Researcher: Which surface of the target does the binder cover?

Modeller: A mostly helical patch and an adjoining loop on SdhE, a bacterial FAD assembly factor. Every structure and outcome here is computed, with nothing measured in a lab.

Researcher: The target sequence is: MQVRLADYPQLRKICWNRRADALLDGAEALALYERNWRHVEPEALDGAERRLIQQLADLYGGGVLNV

The starting antibody Fv is: VH: QVELVQSGAEVKKPGESLKISCKGSGYNFGSYSYGWVRQAPGKGLEWMGEINLLLGLTEYSPSFQGQVTISADKSISTAYLQWSSLKASDTAMYYCARLESEIFAPEYWGQGTLVTVSS VL: DIALTQPASVSGSPGQSITISCTGTSSDDRLLDSVSWYQQHPGKAPKLMIYEVSNRPSGVSNRFSGSKSGNTASLTISGLQAEDEADYYCSSRDDKTFKSVFGGGTKLTVL

A model of the two together, with the target as the first chain:
């Protein structure tokens, strides 16, 4: 799946060095979340971003978030 | 088969503590969110709160914030609902439910735990 | 404050169609984009009938349909049968606050 960076505030924050209109591969997006989780504020995730992370974990992480 | 089995009915007195359980089987327990729903006798459904095990988050409805504790133990695939001091008004049926992974709506429900609090 | 208002009861005869409404108190009608509907028979756990306004889970009869218009969601049951007699609840979640709520419930009587 493809992930639009502009739609997801926490992902955009951890990808500060990329264009806001960038499209990420789903596996890459999951890896970025997992690698940078210390910079994510989980309680501030909006509903769309919570759904995204759940979907990425299901599709690419075997239902697990390695953080 | 996805299955949620709740602990048995409880008869308690005001002021006692209680922890009821919801054990999931047939799937990866830690990948989902679990909600708790109260139904007082003859009344409607009330959302109490939820625990998201993937993200490690707990959310409470405002009416239940500070009134109950929602927790889980992934090693035994079990979610919990807990009171430190029961009131007669806590008499109700309590349901747990596994939330659907994309929409976070209650999809699979436990059979319910009847809690009766009376002197 | 998010609340969902349902009629206390509705009734219909076998073979008729009926509609149960669910009205939000918020001016933000996107609250109802996540509306779900639950059926509960006496002594039983609720069963998910409709999610995200109009989607039916596998195994739910196509006699059940959902829709919304503005700040009101609707559950429509066509070809009423005796087994449809139950309590029906709408539910929604605010995507910003991640808080969920149930409507007060509607008792459906099949006469």
């Amino acid at each position: 799946m493809q992930v639009r960076l502009a739609d997801y505030p926490q992902l955009r924050k951890i990808c500060w060095n990329r264009r806001a209109d960038a499209l990420l591969d789903g596996a890459e997006a999951l890896a970025l979340y997992e690698r940078n989780w210390r910079h994510v504020e989980p309680e501030a995730l909006d509903g769309a971003e919570r759904r995204l992370i759940q979907q990425l974990a299901d599709l690419y992480g075997g239902g697990v978030l390695n953080v | 088969q996805v299955e949620l089995v709740q602990s048995g009915a409880e008869v308690k007195k005001p002021g006692e503590s209680l922890k009821i359980s919801c054990k999931g089987s047939g799937y990866n327990f830690g990948s989902y969110s679990y909600g708790w729903v109260r139904q007082a006798p003859g009344k409607g459904l009330e959302w109490m709160g939820e625990i998201n095990l993937l993200l490690g988050l707990t959310e409470y409805s405002p009416s239940f914030q500070g009134q109950v504790t929602i927790s889980a133990d992934k090693s035994i695939s079990t979610a919990y609902l807990q009171w430190s001091s029961l009131k007669a008004s806590d008499t109700a049926m309590y349901y747990c439910a596994r939330l659907e992974s994309e929409i976070f709506a209650p999809e699979y429900w436990g059979q319910g735990t009847l809690v009766t609090v009376s002197s | 404050d998010i609340a969902l208002t349902q009629p206390a009861s509705v009734s219909g005869s076998p073979g008729q169609s009926i509609t149960i409404s669910c009205t939000g108190t918020s001016s933000d009608d996107r609250l109802l984009d996540s509306v779900s509907w639950y059926q509960q028979h006496p002594g039983k756990a609720p069963k998910l009938m409709i999610y995200e306004v109009s989607n039916r889970p596998s195994g739910v009869s196509n006699r059940f349909s959902g829709s919304k218009s503005g700040n009101t969601a609707s559950l429509t049951i066509s070809g009423l049968q005796a087994e449809d007699e139950a309590d029906y609840y709408c539910s929604s979640r605010d995507d910003k606050t991640f808080k969920s709520v149930f409507g007060g419930g509607t008792k459906l009587t099949v006469l």

Numbering is sequential along each chain. H: and L: mark the binder's heavy and light chains, and unprefixed residues are the target's.

Suppose we introduce phenylalanine in place of H:Leu57, which touches Pro42, Glu43 and Arg50. What happens to binding?

Modeller: Predicted binding decreases, so the starting design remains our baseline, the best so far. The ring meets the same residues, while H:Leu55 loses Leu45 and H:Phe104 gains Arg50. These contacts offer no clear explanation.

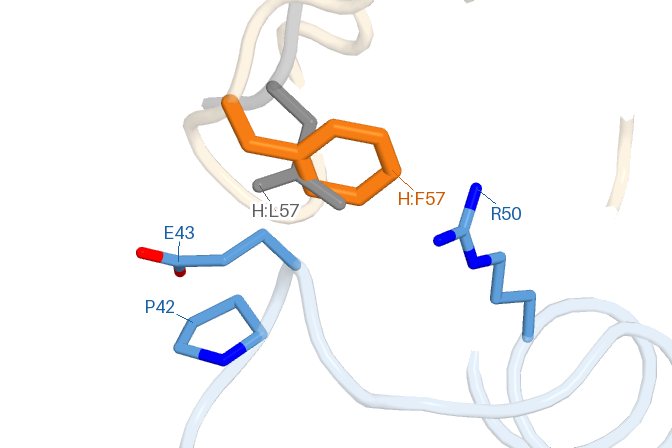
Phenylalanine (orange) in place of H:Leu57 (gray), with the target's Pro42, Glu43 and Arg50 in blue. Here and below, any dashes link polar atoms that lie close in one sampled model; the description keeps to bonds found in a majority of the models.

Researcher: H:Leu55 nestles against Trp37, Leu45, Arg50 and Ile53. Does glutamate in its place make the binder less effective?

Modeller: Yes, far less effective in the prediction, with no reliable placement on the target. Burying a charge in this largely hydrophobic patch is probably costly.

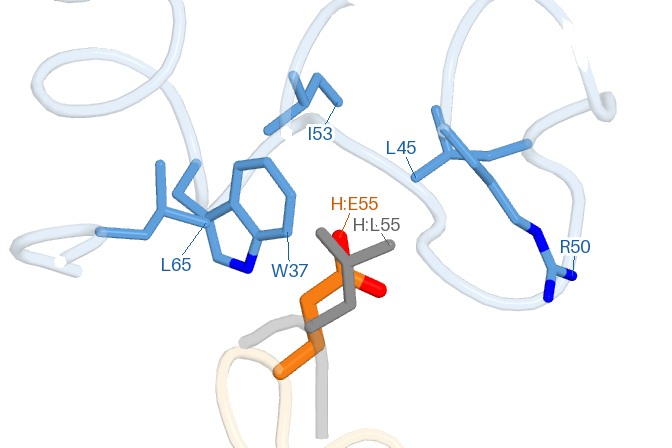
Glutamate in place of H:Leu55, overlaid on the earlier pose, with Trp37, Leu45, Arg50 and Ile53.

Researcher: Would tyrosine in place of H:Leu54, which contacts Gln54, Ala57, Val64 and Leu65, tighten or loosen the grip?

Modeller: Loosen it greatly, as modelled, leaving the binding arrangement uncertain. Tyrosine may be too bulky for this spot between helix and loop.

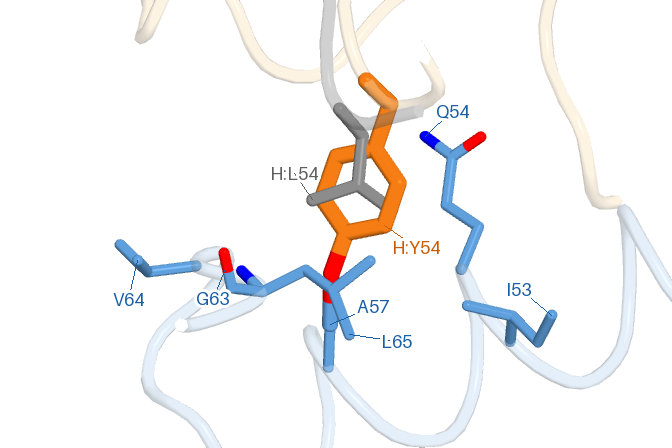
Tyrosine in place of H:Leu54, with Gln54, Ala57, Val64 and Leu65.

Researcher: H:Ser31 hydrogen-bonds with Gln54 and Gly63. L:Asp95 has a backbone hydrogen bond to Gly47 and a salt bridge to Arg51. Will aspartate in place of H:Ser31, with leucine in place of L:Asp95, engage the target more strongly?

Modeller: No, the expected binding is much weaker, and no dependable complex emerges. Losing the salt bridge or putting a charge beside the loop backbone could hurt, but the two effects cannot be separated.

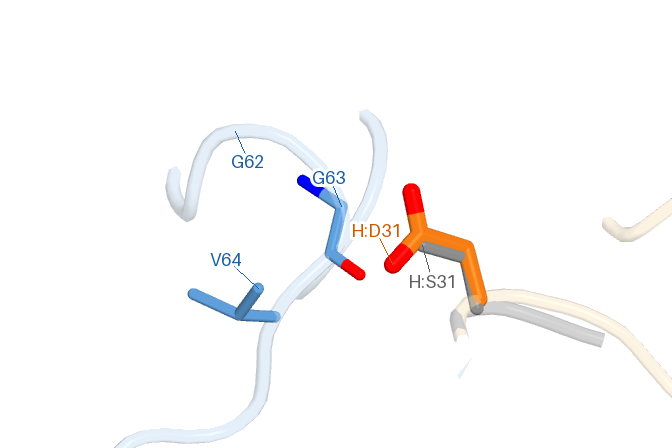
Aspartate in place of H:Ser31, with Gly62, Gly63 and Val64.

Researcher: Take tyrosine in place of H:Leu57, the leucine against Pro42, Glu43 and Arg50. How does that design compare with the baseline?

Modeller: It is predicted to bind more tightly and becomes the baseline. Tyrosine keeps those neighbours, although H:Leu55 loses Leu45 and H:Glu102 comes near the similarly charged Asp58. Since phenylalanine fares worse, the hydroxyl probably matters, perhaps by suiting these polar surroundings.

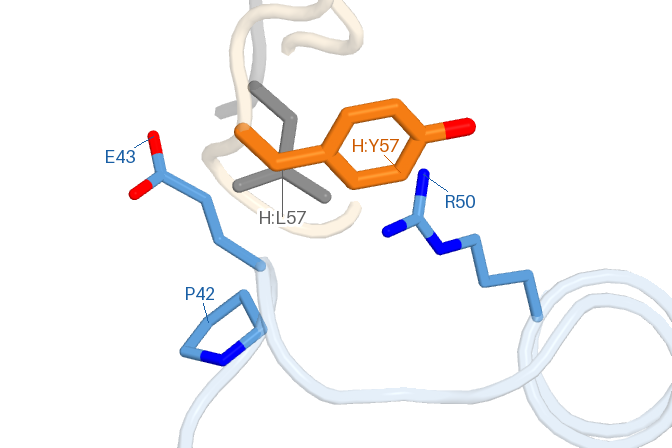
Tyrosine in place of H:Leu57, with Pro42, Glu43 and Arg50.

Researcher: H:Phe104 rests on Arg51 and Gln54, and L:Phe98 on Gly47 and Arg50. What happens with tyrosine in place of H:Phe104 and arginine in place of L:Phe98?

Modeller: Computed binding falls sharply, with no trustworthy fit. Arg50 and Arg51 may repel the new arginine, though the tyrosine could also be responsible.

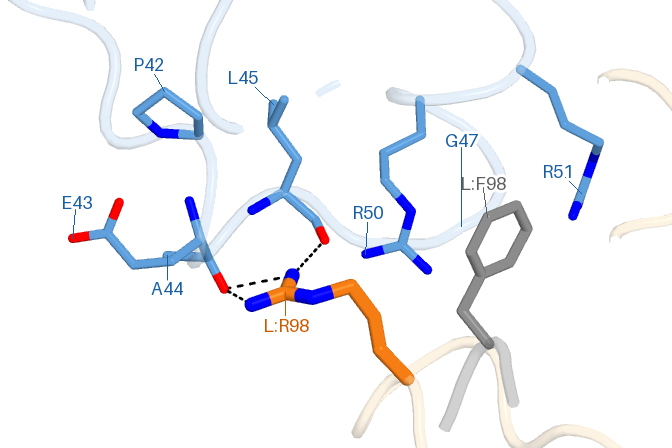
Arginine in place of L:Phe98, with Gly47, Arg50, Arg51 and nearby residues.

Researcher: H:Leu55 now touches Trp37, Arg50 and Ile53. Does threonine in its place render the binder less effective?

Modeller: Yes, predicted binding is far weaker, and the contacts become uncertain. With threonine and glutamate both faring badly, this patch seems to need a sizeable hydrophobic side chain.

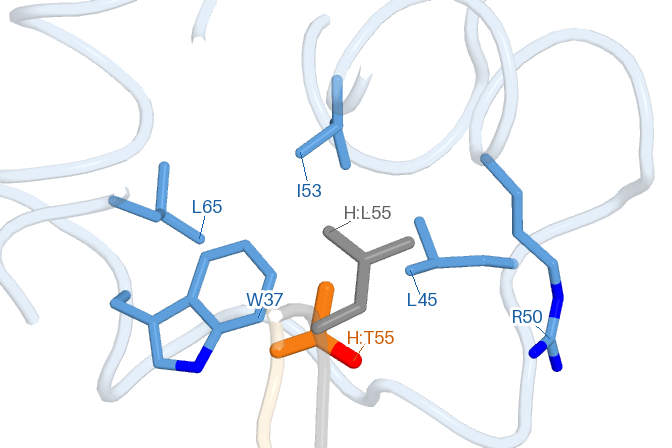
Threonine in place of H:Leu55, with Trp37, Leu45, Arg50 and Ile53.

Researcher: H:Ser101 touches Gln54 and hydrogen-bonds to Asp58, while L:Pro57 has no consistent target contact. Would threonine in place of H:Ser101, plus serine in place of L:Pro57, tighten or loosen the grip?

Modeller: Tighten it, by prediction, and both changes carry forward. H:Thr101 keeps those contacts, and L:Ser57 gains no lasting ones. H:Asn52 now hydrogen-bonds to Gln54, and H:Glu102 is no longer close to Asp58. Threonine's methyl may settle its loop, but neither change can take sole credit.

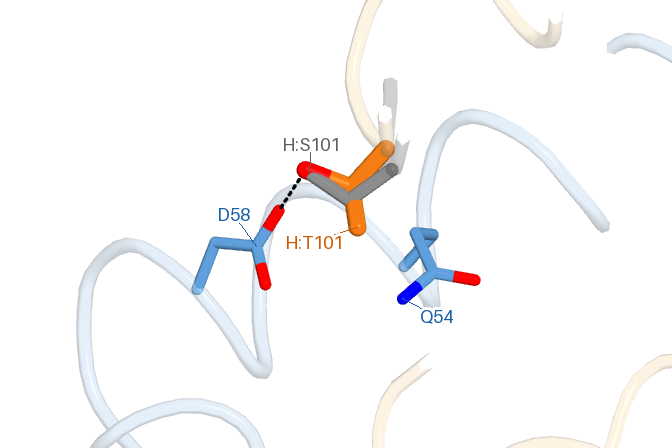
Threonine in place of H:Ser101, with Gln54 and Asp58.

Researcher: H:Thr58 has a backbone hydrogen bond to Glu43. Will alanine in its place let the binder engage more strongly?

Modeller: No, much less strongly, as computed. Alanine only grazes Glu43. H:Tyr57 gains a hydrogen bond to Arg50, but H:Asn52 loses its bond to Gln54 and H:Glu59 its packing against Arg50. Threonine may hold this stretch in shape.

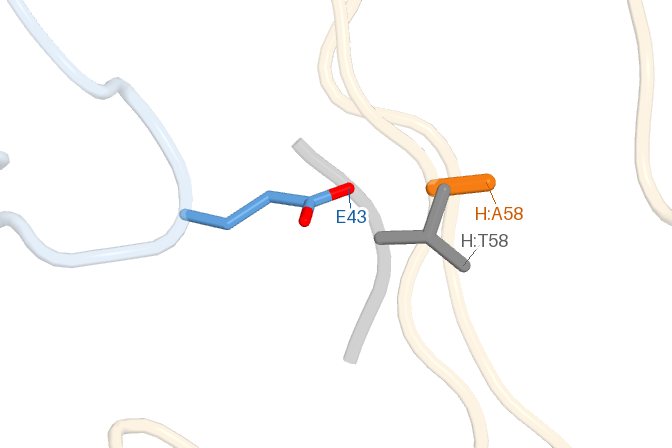
Alanine in place of H:Thr58, with Glu43.

Researcher: L:Phe98 now lies against Gly47, Arg50 and Arg51. Describe how the design with leucine in its place binds.

Modeller: It is modelled as binding far more weakly than the baseline, without a convincing docked position. A flat ring probably covers the glycine and flanking arginines better than a branched chain.

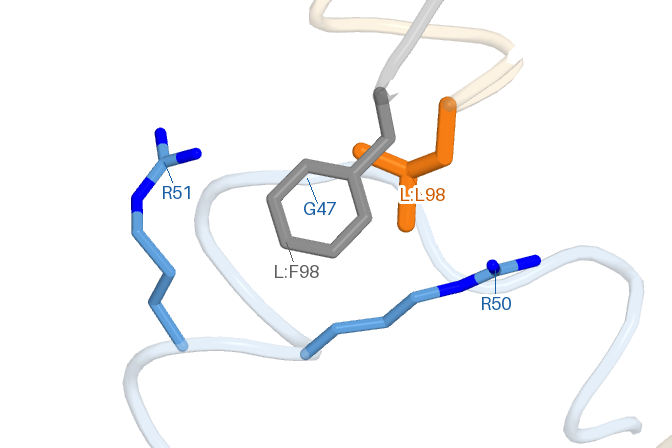
Leucine in place of L:Phe98, with Gly47, Arg50 and Arg51.

Researcher: Suppose histidine goes in place of H:Thr101, which touches Gln54 and hydrogen-bonds to Asp58. What happens to binding?

Modeller: It is expected to decrease. Histidine touches and hydrogen-bonds to both residues, but H:Asn52 loses its bond to Gln54 and H:Glu59 its packing against Arg50. The larger side chain may gain contacts at the expense of the wider fit.

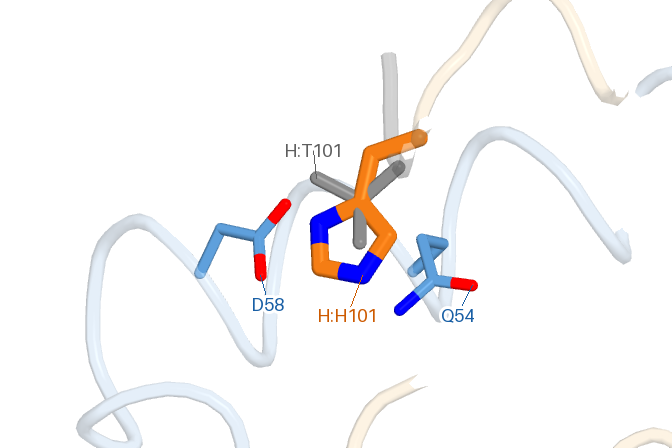
Histidine in place of H:Thr101, with Gln54 and Asp58.

Researcher: Does threonine in place of H:Phe104, which covers Arg51 and Gln54, make the binder less effective?

Modeller: Yes, far less, according to the prediction, which finds no assured binding position. Threonine is probably too small to replace the ring's surface.

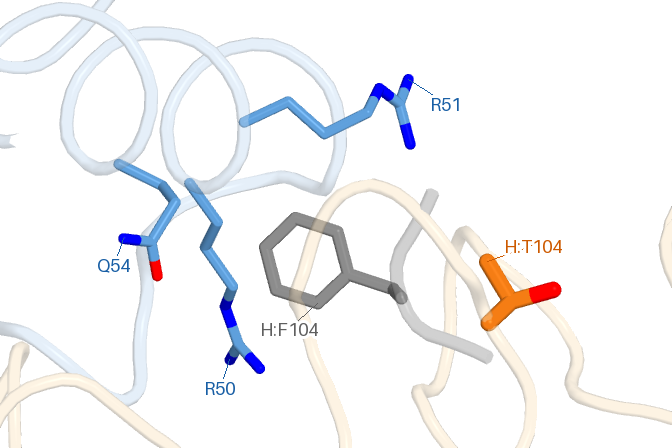
Threonine in place of H:Phe104, with Arg50, Arg51 and Gln54.

Researcher: H:Glu59 lies against Arg50 in a salt bridge, and L:Phe98 contacts Gly47, Arg50 and Arg51. Would proline in place of H:Glu59, with tyrosine in place of L:Phe98, tighten or loosen the grip?

Modeller: The modelled grip loosens greatly, and the interface is unresolved. Proline removes the salt bridge and may distort the backbone, while the hydroxyl may crowd the target. Either change could account for the loss.

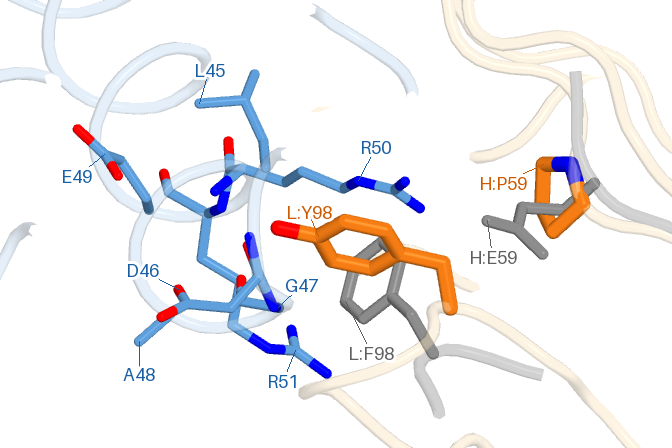
Proline in place of H:Glu59 and tyrosine in place of L:Phe98, overlaid on the earlier pose, with Leu45 through Arg51.

Researcher: Will leucine in place of H:Tyr57, which meets Pro42, Glu43 and Arg50, now engage the target more strongly?

Modeller: No, less strongly, by prediction. Leucine keeps those neighbours, but the hydrogen bonds from H:Asn52 and H:Thr58 disappear, along with H:Glu59's packing. Tyrosine may help position the surrounding loop.

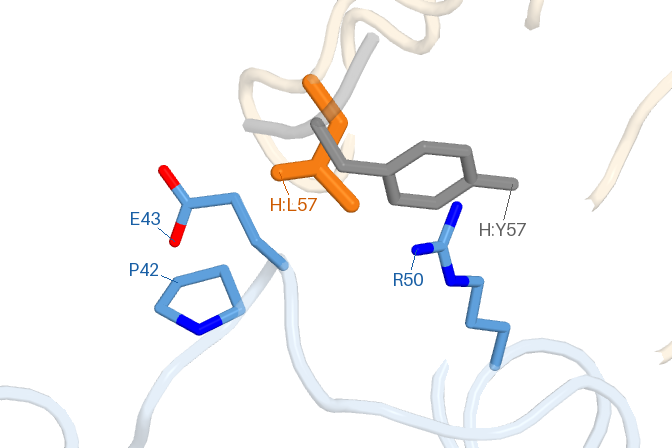
Leucine in place of H:Tyr57, with Pro42, Glu43 and Arg50.

Researcher: H:Glu102 makes a backbone hydrogen bond to Arg51. How does serine in its place compare with the baseline?

Modeller: That design is computed to bind more tightly, so serine stays. The backbone bond persists, and the contacts do not explain the gain. Removing a negative charge that can approach Asp58 is one possibility.

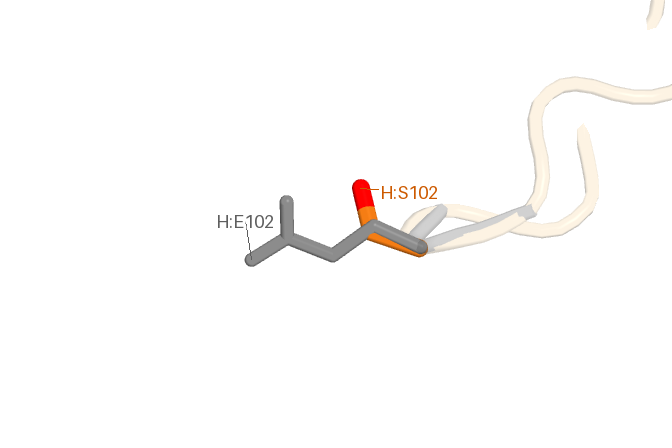
Serine in place of H:Glu102, with no target residue near enough to draw.

Researcher: Which design is best overall?

Modeller: That last one, predicted to bind far better than the start. It carries H:Tyr57, H:Thr101, H:Ser102 and L:Ser57: VH: QVELVQSGAEVKKPGESLKISCKGSGYNFGSYSYGWVRQAPGKGLEWMGEINLLLGYTEYSPSFQGQVTISADKSISTAYLQWSSLKASDTAMYYCARLETSIFAPEYWGQGTLVTVSS VL: DIALTQPASVSGSPGQSITISCTGTSSDDRLLDSVSWYQQHPGKAPKLMIYEVSNRSSGVSNRFSGSKSGNTASLTISGLQAEDEADYYCSSRDDKTFKSVFGGGTKLTVL

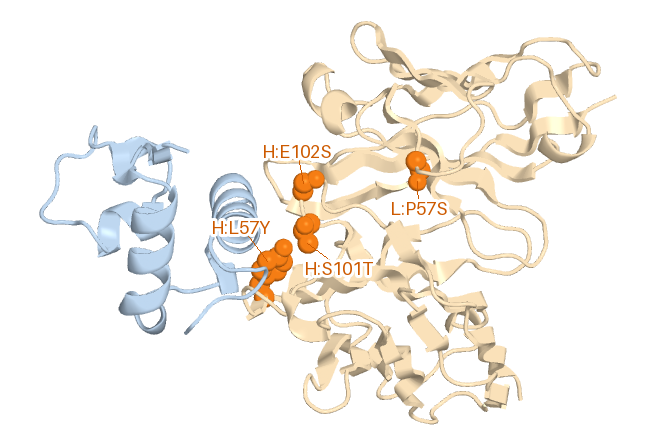
The final complex, with the target pale blue, the binder pale orange and the changed side chains as orange spheres.

Researcher: What does this target want from a binder?

Modeller: The predictions favor a hydrophobic centre, with H:Leu54 against Ala57, Val64 and Leu65, and H:Leu55 against Trp37 and Ile53. They favor rings along Arg50 and Arg51, supplied by L:Phe98, H:Phe104 and H:Tyr57, where tyrosine outdoes both leucine and phenylalanine.

Around these, they prefer small polar residues: H:Thr58, H:Thr101 and H:Ser102. The best design also has hydrogen bonds from H:Ser31 and H:Asn52, and salt bridges from H:Glu59 to Arg50 and L:Asp95 to Arg51, though none of those four binder residues is changed alone.

The predictions argue against polar side chains at H:55, bulky rings at H:54 or H:101, alanine at H:58, and removing the ring at H:104 or L:98.